# Minibinder design against a DUF1569 domain-containing protein

The target is a DUF1569 domain-containing protein from Bacteroidota.

Target sequence: MKNNLATLLDQLENHIPYSESTNFLVSQSTVGWQIEHSLLTINGIITAIQNSNPKEYSWQFSFMKWIILATKKIPRGKAKAPKVVVPKEGITIADLEQHLTKARDAIKVLEFVSKNHFFKHPYFGNLKKKQTILFLEIHTQHHLKIIQDIVSNTN

Starting binder sequence: MPGHMSDEEIERKLRRVERALAEARRNAGDPDLADEYYDKAALYAAELMVALVDTPEDRREAARLLERMKTMSPYEALQAMLDFLLEKRNQ

Predicted starting complex, target first:
Amino acid sequence: MKNNLATLLDQLENHIPYSESTNFLVSQSTVGWQIEHSLLTINGIITAIQNSNPKEYSWQFSFMKWIILATKKIPRGKAKAPKVVVPKEGITIADLEQHLTKARDAIKVLEFVSKNHFFKHPYFGNLKKKQTILFLEIHTQHHLKIIQDIVSNTN
Amino acid sequence: MPGHMSDEEIERKLRRVERALAEARRNAGDPDLADEYYDKAALYAAELMVALVDTPEDRREAARLLERMKTMSPYEALQAMLDFLLEKRNQ
């Protein structure tokens, strides 16, 4: 993955002006929905990993985890997002900007979380810090590509 | 082409799974280090699953294996996966 989270947040920010854009051939959601979902995921996961207890970590095999980490790709439209990362209706541009600022602060704080902290993903199992950062990059890039497809296919 | 892995790459990754499992076992007294070797084995095993599991029958066999692995220790689960991959390599 060439882009780190900070760069990906900059790219999400560049698409905020297009927040109401749609293209139902690409996705049933707006650009704003995609941005908010990405930010909820980043902010929520960083909070969870900060609050984790490294002593509770247990290794378990998860095929989907390793496939996503190896391929750097998430299939489009195949899984429902957990409810906590589904955007609420009525998200405004101001909300997106506020949540983006929060995400920028969160990734700076993440640098100081020790390597053995982990995030327990409901589908992929336990991800240590390095794996969590890689997952967030993959996930954000996935939604950024959807955003770009919505905007570039306005014909 | 995505998903195409040469016979040489398959052999290299199988060896890496084997070595990682051996290292995890040698380091069983250091759980953090053993977990790192389990991570390495799992990564290469997942890549090999994509390369070697082609037919619907293979996918059904793989699904049954993954279900059984839920009740195994990390070492036992990855050894079972390695055995499955060696069998598929020979087909």

The structures and binding outcomes described here were all predicted by computation, and none was measured.

## Round 1: A46E

A46E was expected to reduce affinity sharply relative to the starting design. Ala46, in the binder's second helix, had rested against target Phe63 and Trp66, and with glutamate there the binder could not be docked reliably. Burying a larger, charged side chain against these aromatic rings was probably too costly.

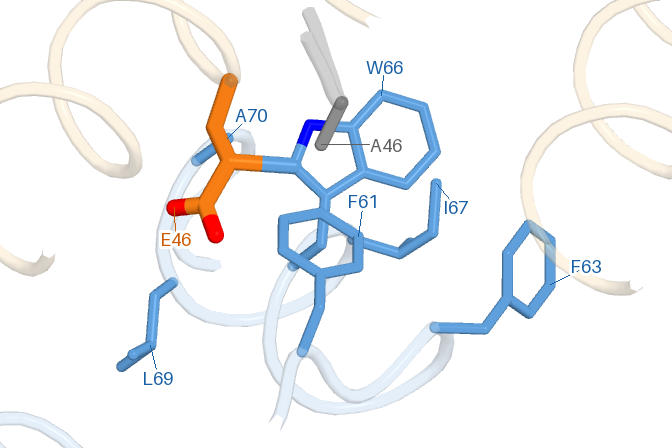
A46E is shown near target Phe63, Trp66 and their neighbours, with the old side chain in gray, the new one in orange and target residues in blue. Only one of the repeated predictions is pictured each time, with dashes for its possible hydrogen bonds; the text goes by what most predictions agree on, which may be fewer bonds.

## Round 2: D35Y/A46W

For D35Y/A46W, the prediction was a large reduction in affinity. In helix 2, Tyr35 kept the aspartate's contact with target Trp59 and added target Tyr57, while Trp46 reached beyond target Phe63 and Trp66 to Ile67 and Ala70. Binder Met49, however, lost target Phe63. The tryptophan may have crowded a closely fitted surface, though the two mutations could not be judged separately.

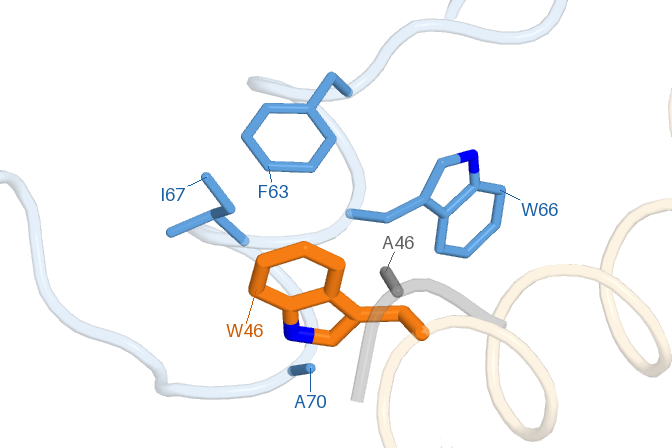
A46W is shown with target Phe63, Trp66, Ile67 and Ala70.

## Round 3: M69L

M69L was expected to leave affinity essentially unchanged. This helix 3 position touched target Phe61 as either methionine or leucine, although binder Ala42 lost its contact with that ring. One medium-sized hydrophobic side chain apparently served as well as the other, and the starting design remained the current lead.

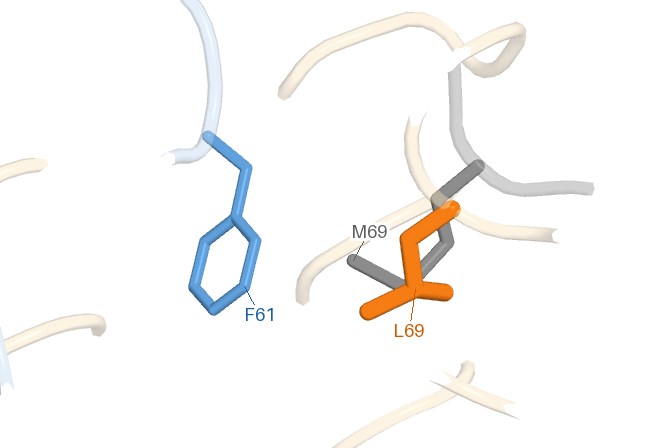
M69L is shown beside target Phe61.

## Round 4: P2L/E47Q

Together, P2L/E47Q were expected to enhance affinity, and this variant became the current lead. In the binder's N-terminal loop, Pro2 had made no consistent contact, whereas Leu2 lay against target Thr71. In helix 2, Glu47 had packed against target Ala70, which Gln47 only grazed. A salt bridge also appeared between binder Asp35 and target Lys128. Either the added leucine contact or the removal of a charge beside a nonpolar patch could have helped, and neither mutation was tested alone.

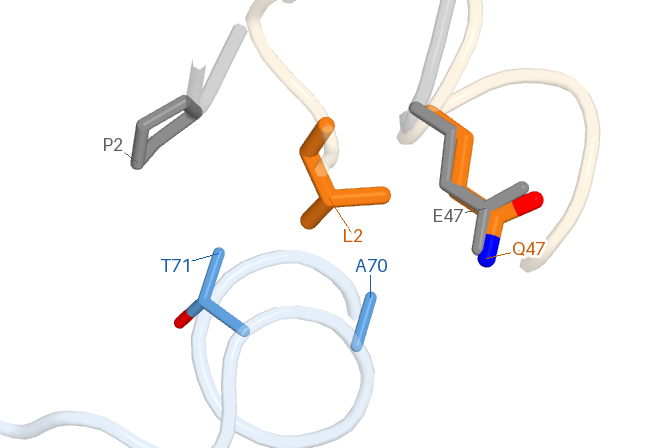
E47Q and P2L are shown with target Ala70 and Thr71.

## Round 5: L78K

A steep reduction in affinity was predicted for L78K. Leu78, in helix 4, had packed against target Trp59, but lysine found no lasting partner. Binder Ala42 also lost target Trp59, binder Ala46 lost target Phe63, and the Asp35 salt bridge disappeared. New contacts from binder Val50 to target Thr71, and from binder Arg59 and Ala63 to target Phe63, did not compensate. The tryptophan seemed to need nonpolar cover from this position.

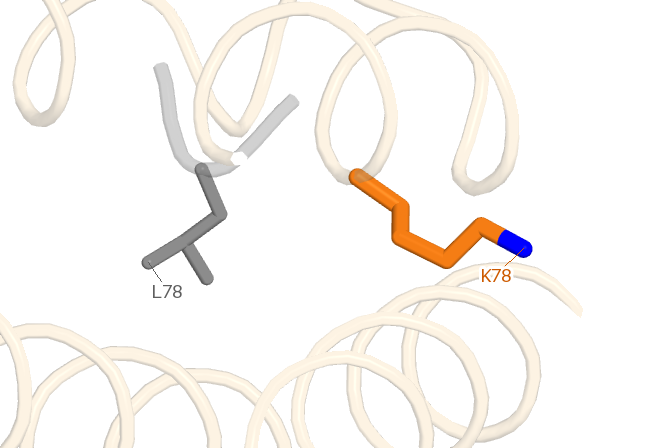
L78K is shown with the old binder laid onto the new pose and no target residue close enough to draw.

## Round 6: D39N/L78Y

D39N/L78Y was expected to reduce affinity greatly, and no dependable binding pose emerged. Asp39, in helix 2, had hydrogen-bonded to target Trp59 and Gln131 while lying against Trp66. Asparagine has a similar shape but lacks the charge and trades an acceptor oxygen for a donor group, which may have disrupted those bonds. Tyrosine may also have been too bulky or polar to replace Leu78 against target Trp59. Either mutation could have been responsible.

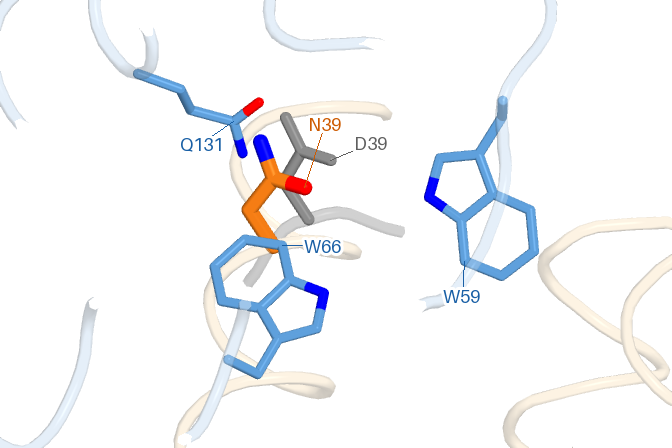
D39N is shown with target Trp59, Trp66 and Gln131.

## Round 7: A42F

With A42F, predicted affinity fell far below that of the current lead. Ala42, in helix 2, sat among target Trp59, Phe61 and Trp66, and phenylalanine touched the same rings. Around it, binder Tyr38 and Leu78 lost target Trp59 and binder Ala46 lost target Phe63, although binder Leu43 gained target Leu69. The added ring probably acted as a wedge where a methyl group had allowed close approach.

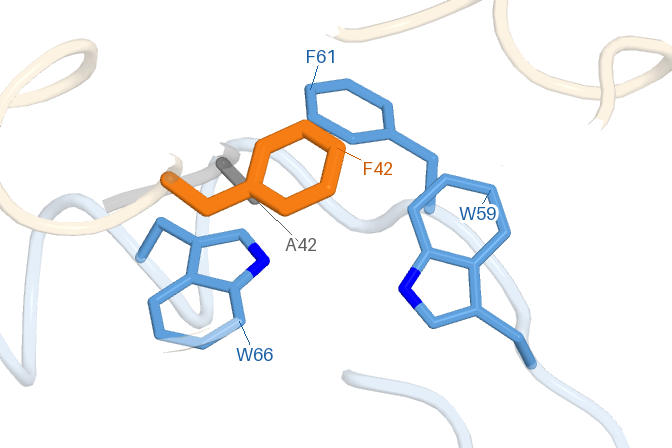
A42F is shown among target Trp59, Phe61 and Trp66.

## Round 8: Y38V

Y38V was expected to cause a large reduction in affinity. Valine still touched target Trp59 from helix 2, as Tyr38 had, but binder Asp35 no longer did. A short, branched side chain presumably covered the tryptophan less well than an aromatic ring, and valine is also less favorable in a helix.

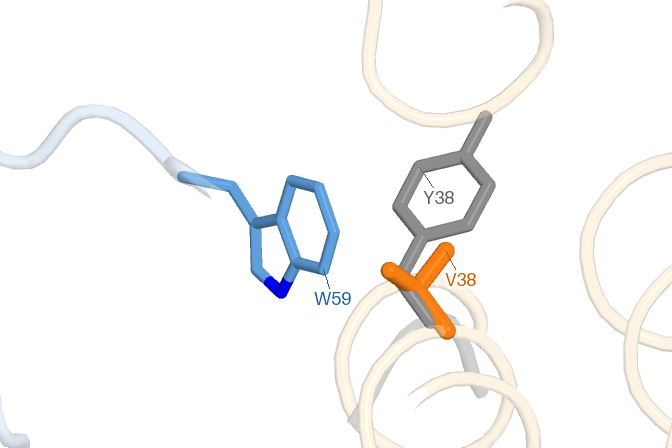
Y38V is shown beside target Trp59.

## Round 9: L2N/A46W

The pair L2N/A46W was expected to reduce affinity severely. Asn2 gave up the leucine's contact with target Thr71. Trp46 touched target Trp66 and Ile67 as well as Phe63, but binder Ala42 lost target Phe61. The hydrogen bond from binder Asp32 to target Asn116 and the salt bridge from binder Asp35 to target Lys128 also vanished. As in round 2, crowding at position 46 was plausible, but the accompanying mutation left the cause uncertain.

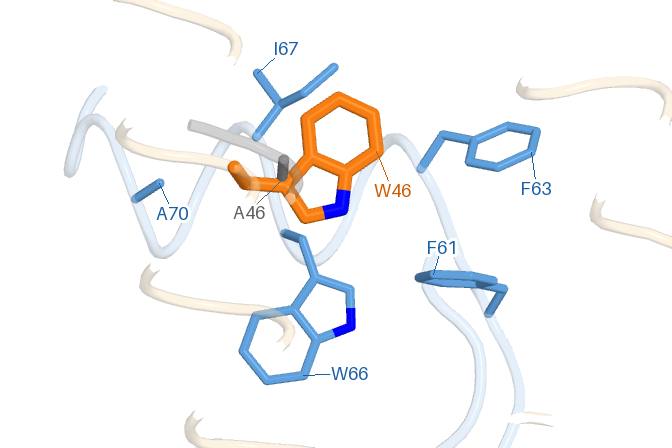
A46W is shown with target Phe61, Phe63, Trp66, Ile67 and Ala70.

## Round 10: A62L

An enhancement in affinity was predicted for A62L, which joined P2L/E47Q in the current lead. Ala62, in helix 3, had made no regular contact with the target, whereas leucine reached target Phe63. The longer hydrophobic side chain probably filled open space beside that ring. The gain came even though binder Ala46 lost target Phe63 and the Asp35 salt bridge to target Lys128 was absent, suggesting that this bridge was dispensable.

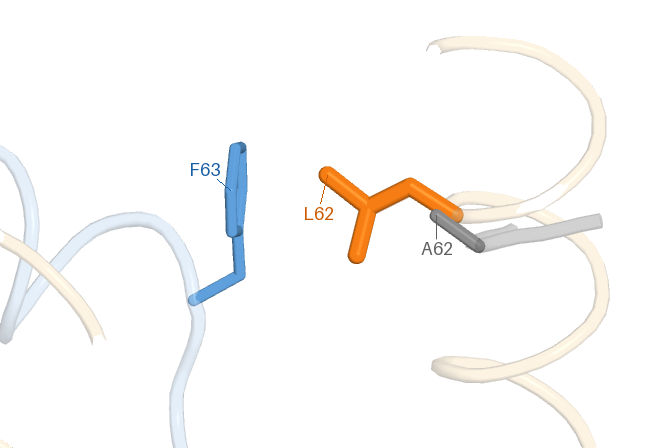
A62L is shown beside target Phe63.

## Round 11: M49F/P74M

M49F/P74M was expected to reduce affinity. Both positions kept their partners, with Phe49 in helix 2 against target Phe63 and Met74 in helix 4 against target Trp59. Binder Ala46 gained target Ile67, but binder Ala42 and Leu66 both lost target Phe61. One or both larger side chains may have disturbed the fit around that ring.

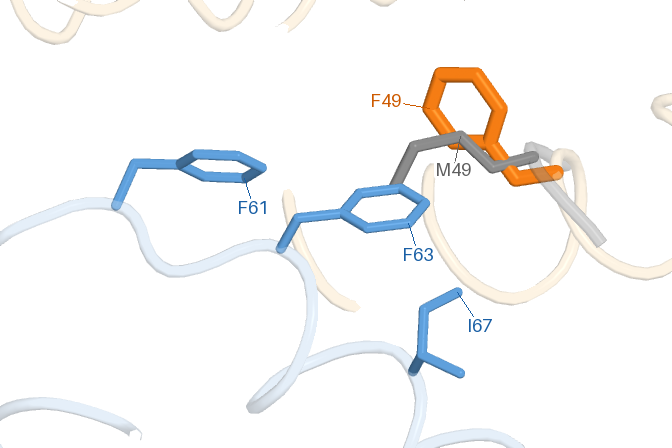
M49F is shown with target Phe61, Phe63 and Ile67.

## Round 12: A42G/E87R

Predicted affinity dropped steeply with A42G/E87R. Unlike alanine, Gly42 only brushed target Phe61 and Trp66 and no longer reached Trp59. Position 87, in helix 4, had no stable target contact before or after. Binder Met49 gained target Phe61 and the Asp35 salt bridge returned, without offsetting the loss. Glycine was the likelier cause, since it removes a well-placed methyl group and destabilizes helices, but an indirect effect of Arg87 could not be excluded.

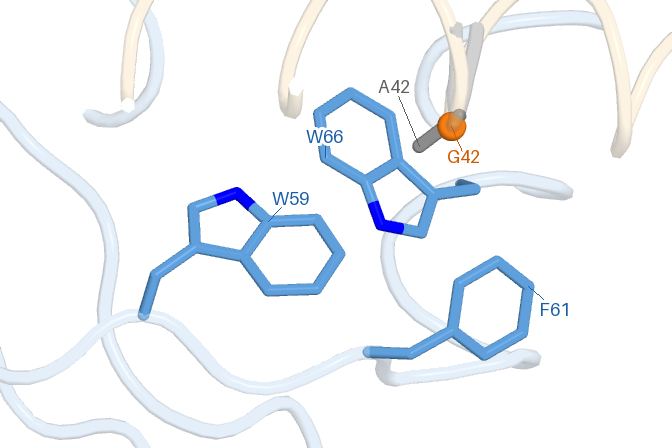
A42G is shown among target Trp59, Phe61 and Trp66.

## Round 13: D35I/D39V

D35I/D39V was expected to reduce affinity drastically, leaving the binder without a convincing pose. Both helix 2 aspartates had contacted target Trp59, and valine could not reproduce the hydrogen bonds from Asp39 to target Trp59 and Gln131. Together with round 6, this suggested a need for aspartate at position 39, although it was never mutated alone. Two β-branched residues may also have weakened the helix.

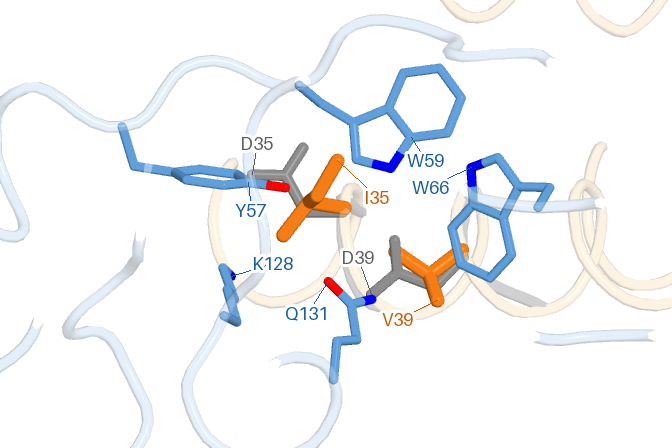
D39V and D35I are shown with the variant laid onto the earlier design's pose, near target Tyr57, Trp59, Trp66, Lys128 and Gln131.

## Round 14: R16A

No appreciable change in affinity was predicted for R16A, and it was not carried forward. Neither arginine nor alanine at this helix 1 position made a persistent contact with the target, consistent with a site outside the interface.

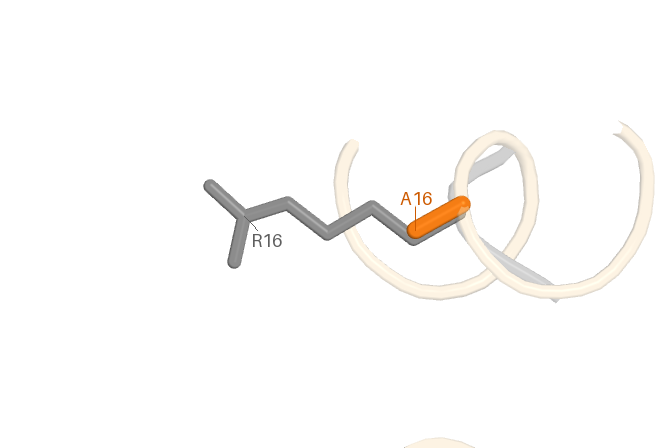
R16A is shown with no target residue close enough to draw.

## Round 15: A42S/L43F

A reduction in affinity was expected from A42S/L43F, both in helix 2. Ser42 kept target Phe61 and Trp66 but lost Trp59, while Phe43 retained the leucine's contacts with target Trp66 and Ala70. Binder Ala46, Gln47 and Met49 gained target Ile67, Ala70 and Phe61, respectively, but binder Leu62 lost target Phe63. A hydroxyl group in a nonpolar site or extra bulk next to it could explain the result.

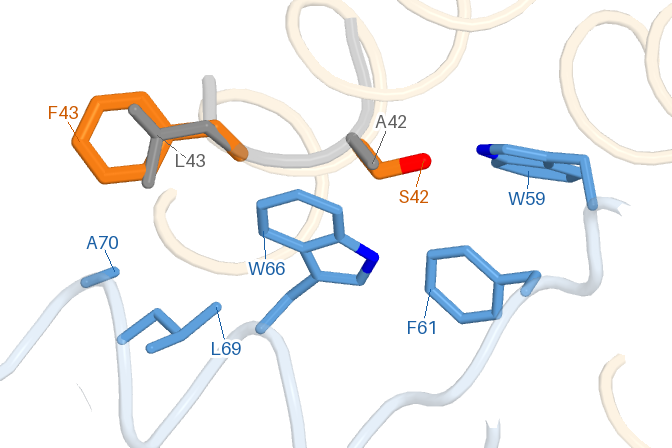
A42S and L43F are shown with target Trp59, Phe61, Trp66, Leu69 and Ala70.

## Round 16: D35R/M69L

D35R/M69L was expected to reduce affinity by a wide margin, and the binder shifted on the target. Arg35 still touched target Trp59, but Leu69 met target Phe63 where methionine had met Phe61. Binder Asp39 lost its hydrogen bond to target Gln131, binder Ala42 lost target Trp59, and binder Leu43 lost target Ala70. New packing of binder Asp39 on target Trp59, and of binder Ala46 and Met49 on target Ile67, did not make up the difference. Because M69L alone had been neutral in the starting design, the arginine was the likelier cause, perhaps through repulsion from target Lys128.

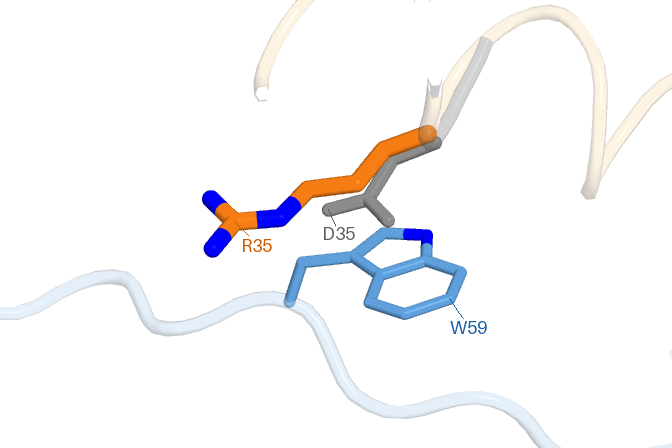
D35R is shown beside target Trp59, with the old binder laid onto the new pose.

## Final design

The best design was the round 10 variant, carrying P2L/E47Q/A62L. It was expected to enhance affinity greatly over the starting design, and its interface was predicted with confidence.

Final binder sequence: MLGHMSDEEIERKLRRVERALAEARRNAGDPDLADEYYDKAALYAAQLMVALVDTPEDRRELARLLERMKTMSPYEALQAMLDFLLEKRNQ

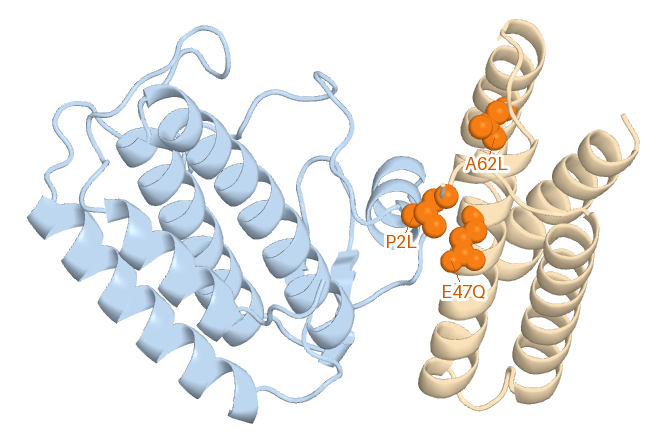
The whole final complex is shown with the target in pale blue, the binder in pale orange and the side chains that differ from the start as orange spheres.

## What this target wants from a binder

The predictions favored close, mostly nonpolar packing around target Trp59, Phe61, Phe63 and Trp66. In the final model, binder Tyr38, Pro74 and Leu78 covered Trp59, and single mutations supported keeping the aromatic ring at 38 and the leucine at 78. Binder Leu66, Met69, Leu78 and Met81 surrounded target Phe61, with leucine tolerated at 69 in the starting design. Binder Met49, Leu62 and Leu66 met target Phe63, and binder Leu43 lay against target Trp66 and Ala70.

At binder positions 42 and 46, the predictions favored alanine over every alternative tried, though several were tested only in pairs. They also favored keeping binder Asp39, which hydrogen-bonded to target Trp59 and Gln131, and Asp35 beside it. Binder Glu36 formed a salt bridge with target Lys115 in the final model, but its value was untested. Leu2 and Gln47 were favored as a pair, although neither was among the final model's main contacts.

The changes disfavored by the predictions were charge against the aromatic rings, bulk at the tightly fitted alanines, and loss of cover or hydrogen bonds at target Trp59. Added hydrophobic size was most clearly favored at binder position 62, where a side chain that had fallen short could be extended to reach the target.